# Side-chain swaps in a minibinder for a Synechococcus DUF1830 protein

The target was the DUF1830 domain-containing protein from an unclassified Synechococcus.

Target sequence: MATCQYRNSRESLVVLRCVGADQHFQEKVIFPFESWCFDCPTGSRIDVWAHGISGVELLETLPADALRAHEP

Starting binder: SNHSSSMSKKELKAELMRLASSFIEHVRRKRAEGMSDKEIIKRVRKDLRSLLKHLAKKNGVDFEELRRKMVDFIMKNA

The predicted pose of the binder on its target:
Amino acid sequence: MATCQYRNSRESLVVLRCVGADQHFQEKVIFPFESWCFDCPTGSRIDVWAHGISGVELLETLPADALRAHEP
Amino acid sequence: SNHSSSMSKKELKAELMRLASSFIEHVRRKRAEGMSDKEIIKRVRKDLRSLLKHLAKKNGVDFEELRRKMVDFIMKNA
Repeated sequence: MATCQYRNSRESLVVLRCVGADQHFQEKVIFPFESWCFDCPTGSRIDVWAHGISGVELLETLPADALRAHEP
Repeated sequence: SNHSSSMSKKELKAELMRLASSFIEHVRRKRAEGMSDKEIIKRVRKDLRSLLKHLAKKNGVDFEELRRKMVDFIMKNA
């Protein structure tokens, strides 16, 4: 398990989806300029989506290692 | 939330519950900061529009009714 942090640097909300081993799945609405700390399996995939009036857009896909909250 | 064009009823309920969980936490925080429920509801309705309008259309459900039910559920459980 890794401890991760994501900060929404946008003025609109985003939806973060985390998928990992052993059927690990998390989804969180992250409000403007807020952060979310969460634990997930190492090797998990994190997708960040914008939701607006014109539709849904994938903003980024990140590995969990890119979001680790602290380094040993 | 947007993994296919339409969802089963079970999948839709699960997604709505995940979205609601985030909003419940958000409402609790806003209440702790001293924001009135009236103002919180106004903001939650606005934010839910951007999330629910697309979802309601794709699944053939009435957007206004879905938003009202979601607001009621969020505020009751916060």

All structures and binding effects here were computed, not measured.

## Helix 1 and the N-terminus

The first variant combined S22F and H26L in the binder's first helix. S22 had rested against target V29 and hydrogen-bonded to its backbone, while H26 lay against target F31. The predicted effect was negative. The variant could not be placed reliably on the target. Phenylalanine cannot make serine's side-chain hydrogen bond, which may have mattered, but neither swap was tested alone.

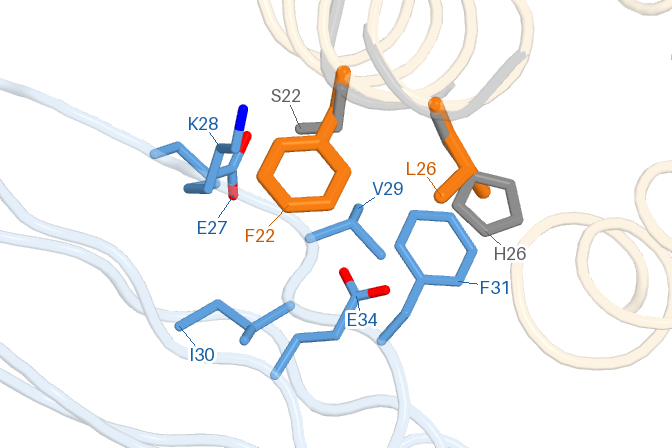
S22F and H26L laid onto the parent's pose near target K28, V29 and F31, with old side chains gray, new ones orange and target residues blue. Dashes in these pictures mark polar contacts in a single prediction; the text counts only contacts that most of the models share.

S1D changed the binder's first residue, which had no consistent contact with the target. Predicted binding was essentially unchanged. The aspartate found no partner either, and the starting design remained the parent.

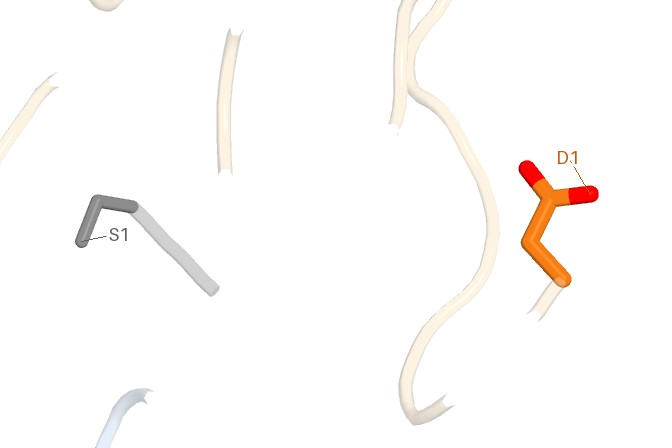
S1D, with the old binder laid onto the new pose and no target residue near enough to draw.

## The faces of both helices

Next came S22D with S50N. S22 held the backbone of target V29, and S50, in helix 2, only grazed target L13, H51 and G52. This variant was expected to be a stronger binder and became the parent.

D22 kept the V29 contacts and added packing and a salt bridge with target K28. N50 hydrogen-bonded to the backbone of target H51 and settled against H51 and G52, while binder H54 picked up target V56. Short polar side chains plausibly suit these exposed backbone groups, though the credit cannot be divided between the swaps.

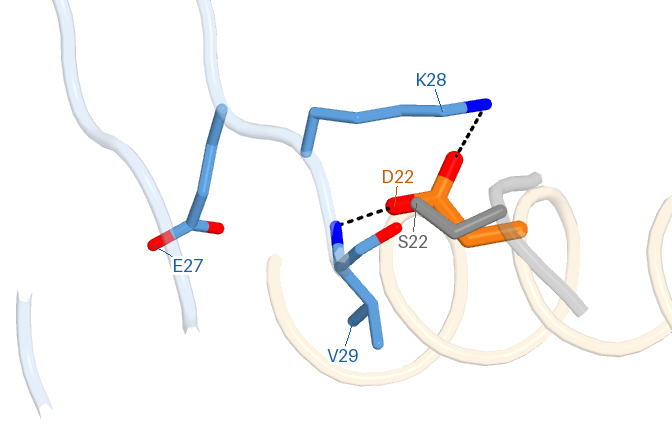
S22D beside target E27, K28 and V29.

L19W and F23M were tried together. L19 had brushed target V29, whereas F23 sat against both V29 and F31. The pair was expected to hurt.

W19 reached target V15, V29 and H51, but M23 touched only F31. Elsewhere, binder H26 and K30 gained target E34, D47 moved from target L13 to F31, and L51 also lost L13. The bulky tryptophan or the missing phenyl ring may have shifted the fit.

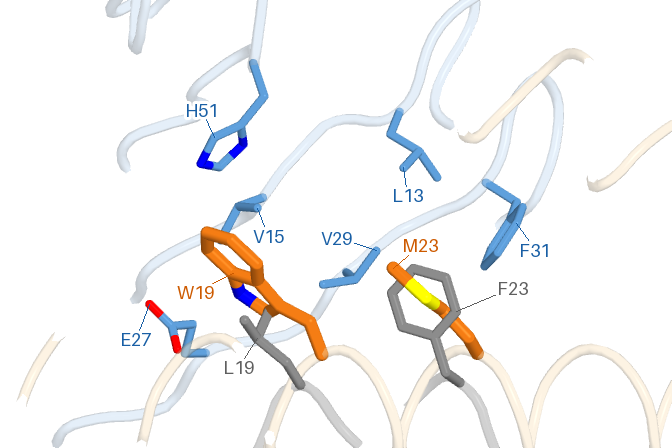
L19W and F23M among target L13, V15, V29, F31 and H51.

F23L then replaced that same ring against target V29 and F31, with no other change. The predicted effect was strongly negative, and no dependable binding arrangement emerged. Leucine is also hydrophobic, so this patch probably needs the size and flat shape of phenylalanine.

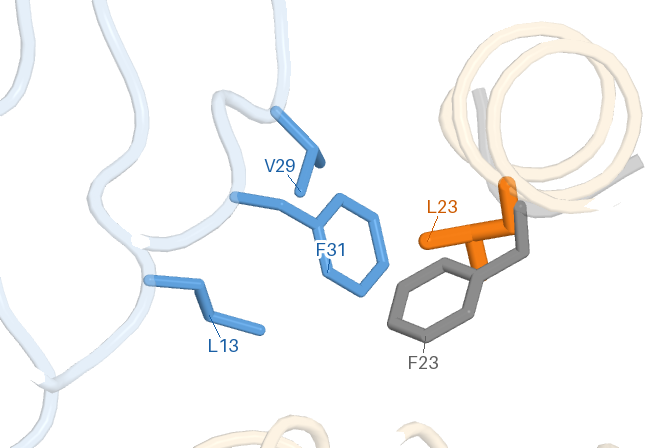
F23L near target L13, V29 and F31.

R18K altered a helix 1 arginine that leaned on target F25 and formed a salt bridge with E27. A weaker binder was predicted. K18 made a hydrogen bond to the E27 backbone in place of those contacts, and binder H54 lost target V56. Arginine's broad guanidinium group likely bridged to the carboxylate more readily than lysine's amine could.

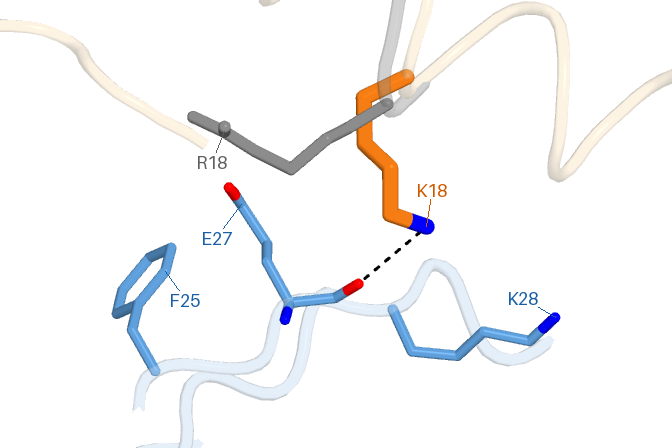
R18K beside target F25, E27 and K28.

## The N-terminal loop and the helical core of the interface

H3K replaced a loop histidine that, in this parent, hydrogen-bonded to target R17. It was expected neither to help nor to hurt, and was not kept. K3 had no lasting contact, suggesting that the histidine's bond had contributed little.

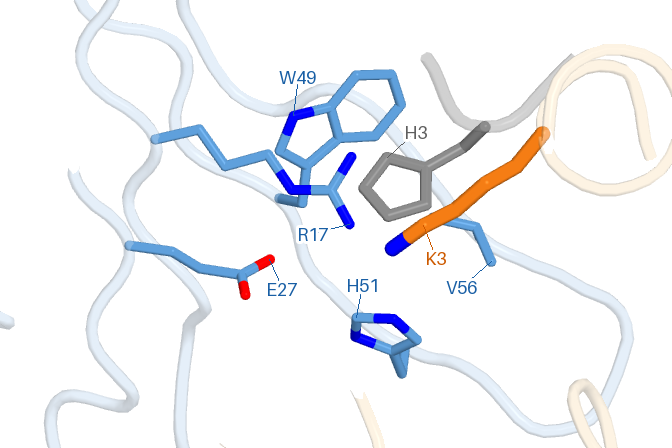
H3K near target R17, W49, H51 and V56.

Another variant paired F23L with N50E, changing the ring on target V29 and F31 and the asparagine on H51 and G52. It was expected to be a much weaker binder, and its position on the target was uncertain. F23L had done as much alone, so little could be learned about the glutamate.

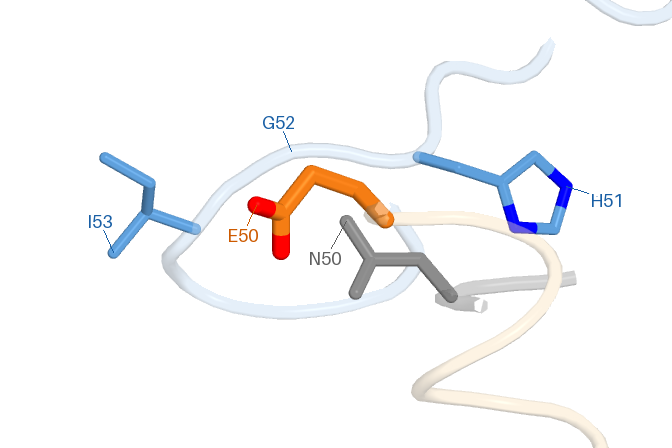
N50E near target H51, G52 and I53.

E15R reversed a charge in helix 1, where the binder's glutamate had sat close to the equally negative target E27. The swap was expected to help, and it joined the parent. R15 formed a salt bridge with E27, although it also came near the positive target R17. Turning repulsion into attraction at E27 apparently outweighed that cost.

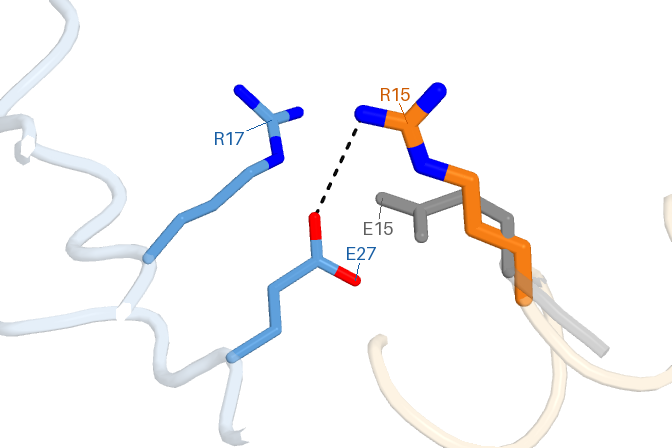
E15R beside target R17 and E27.

H26R exchanged the histidine lying against target F31. The predicted effect was large and negative. R26 still touched F31 and even added a salt bridge with target E34, so the contacts did not explain the result.

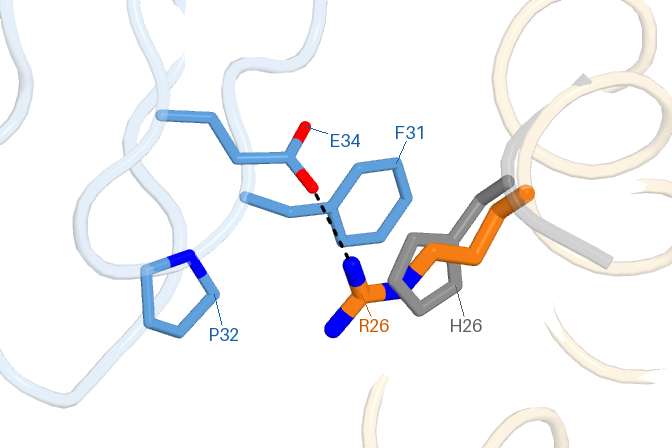
H26R beside target F31, P32 and E34.

## Helix 2 and its neighbors across the interface

N50I removed the amide that bonded to the backbone of target H51 and nestled against H51 and G52. This was expected to hurt. I50 retained only packing with H51, and binder L51 lost its own contact with that histidine. Isoleucine's side chain cannot hydrogen-bond, a likely reason for the decline.

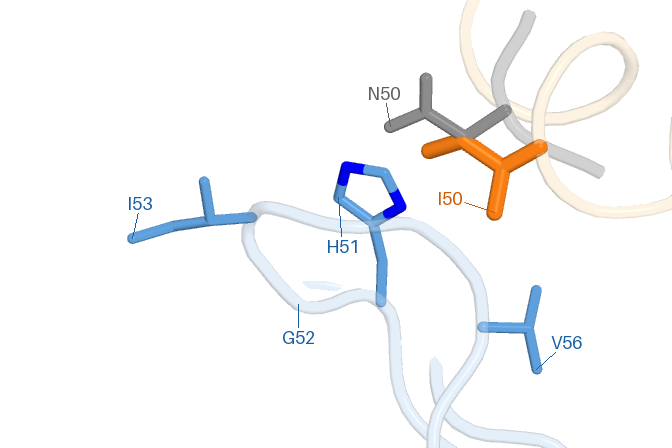
N50I near target H51, G52, I53 and V56.

N50I was then combined with R15Y, so the swaps fell on both the link to the target H51 backbone and the salt bridge to E27. The prediction was for a far weaker binder. I50 touched H51 and G52 without a hydrogen bond, and Y15 hardly reached E27. Since N50I alone had cost less against the same parent, losing the arginine probably added to the damage.

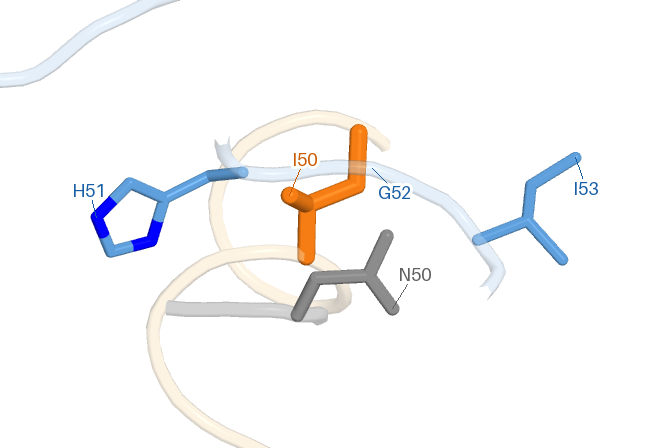
N50I, from the variant also carrying R15Y, near target H51, G52 and I53.

## Loop position 3 and the start of helix 1

H3Y changed the loop histidine, which in the current parent had no stable target contact. The predicted effect was strongly positive, and the variant became the parent.

Y3 lay against target V15, R17, W49, H51 and V56 and hydrogen-bonded to H51, although binder L51 lost target L13. Tyrosine offers a broad ring for hydrophobic and aromatic neighbors, plus a hydroxyl for polar ones. That combination seems to have anchored a loose loop.

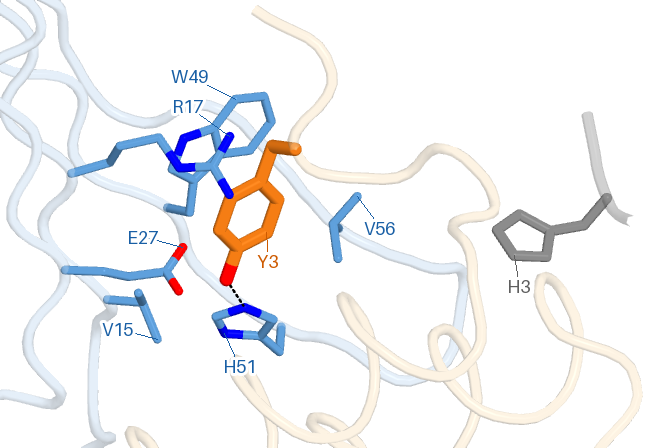
H3Y among target V15, R17, W49, H51 and V56, with the old binder laid onto the new pose.

R18H replaced an arginine salt-bridged to target E27. It was expected to hurt badly. H18 touched E27 and hydrogen-bonded to its backbone, but the salt bridge was gone. As with lysine, a backbone bond appeared to be a poor substitute.

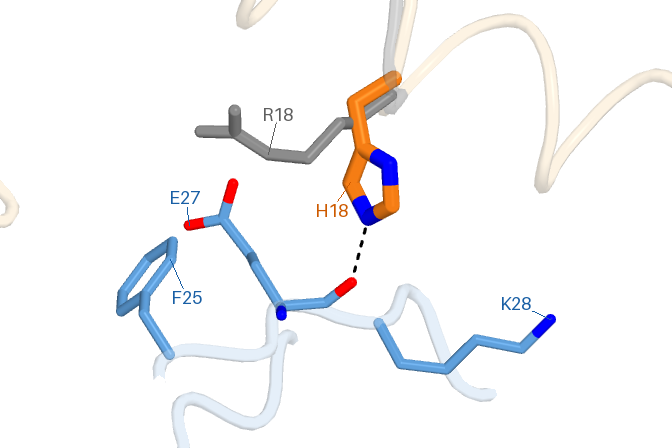
R18H beside target F25, E27 and K28.

R15K swapped the other arginine paired with target E27, the one near R17. The variant was expected to bind much more weakly. K15 kept the salt bridge and avoided R17, so charge alone did not account for the drop. Binder L51 regained target L13, but Y3 lost V15 and W49, and F23 lost V29. Arginine may have helped hold a pose in which both rings seated well.

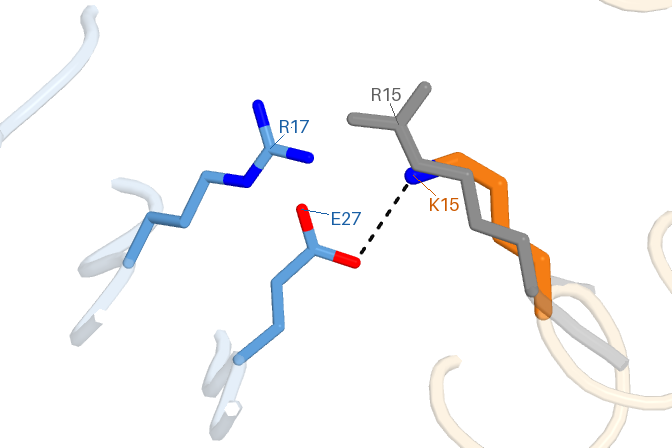
R15K beside target R17 and E27.

Y3R replaced the tyrosine spanning target V15, R17, W49, H51 and V56. The predicted effect was sharply negative. R3, like lysine earlier, made no persistent contact. A flexible cation probably fits poorly on a largely hydrophobic and aromatic patch that already carries the positive R17.

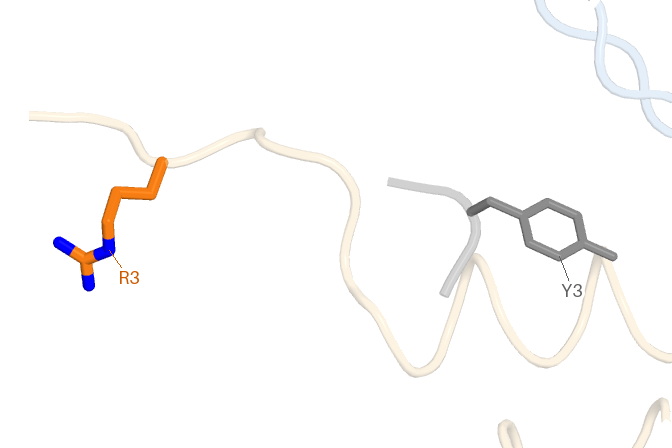
Y3R, with the old binder laid onto the new pose and no target residue near enough to draw.

## The whole interface

The best design carried H3Y, E15R, S22D and S50N. It was expected to be a much stronger binder than the starting design, and its interface was modelled with confidence.

Final binder: SNYSSSMSKKELKARLMRLASDFIEHVRRKRAEGMSDKEIIKRVRKDLRNLLKHLAKKNGVDFEELRRKMVDFIMKNA

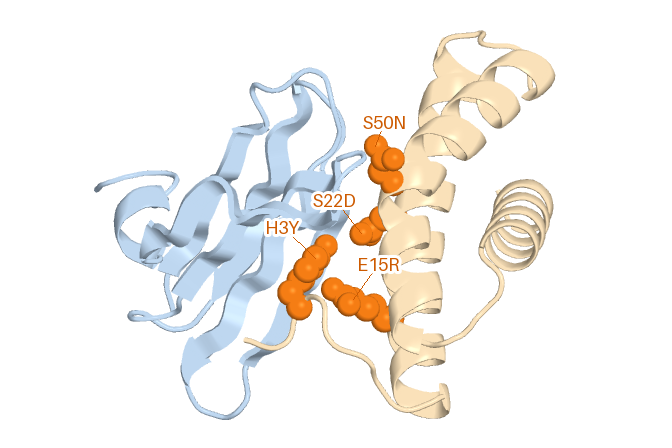
The final complex, with the target pale blue, the binder pale orange and the changed side chains shown as orange spheres.

The predictions favored aromatic rings at two binder positions: tyrosine at 3 for the target patch around V15, W49 and H51, and phenylalanine at 23 for V29 and F31. They favored arginine at both 15 and 18, facing target E27. Short polar residues suited the exposed backbone, with aspartate at 22 for V29 and neighboring K28, and asparagine at 50 for H51, though these two arrived together. Histidine was preferred at 26, against F31. Binder E25 and R29 formed salt bridges with target K28 and E34 but were never varied.

The predictions argued against an acid at 15, lysine in place of either E27-facing arginine, histidine at 18, leucine at 23, isoleucine at 50, and arginine at 3 or 26. Keeping the same charge or hydrophobicity was often not enough, and an extra contact did not guarantee better predicted binding.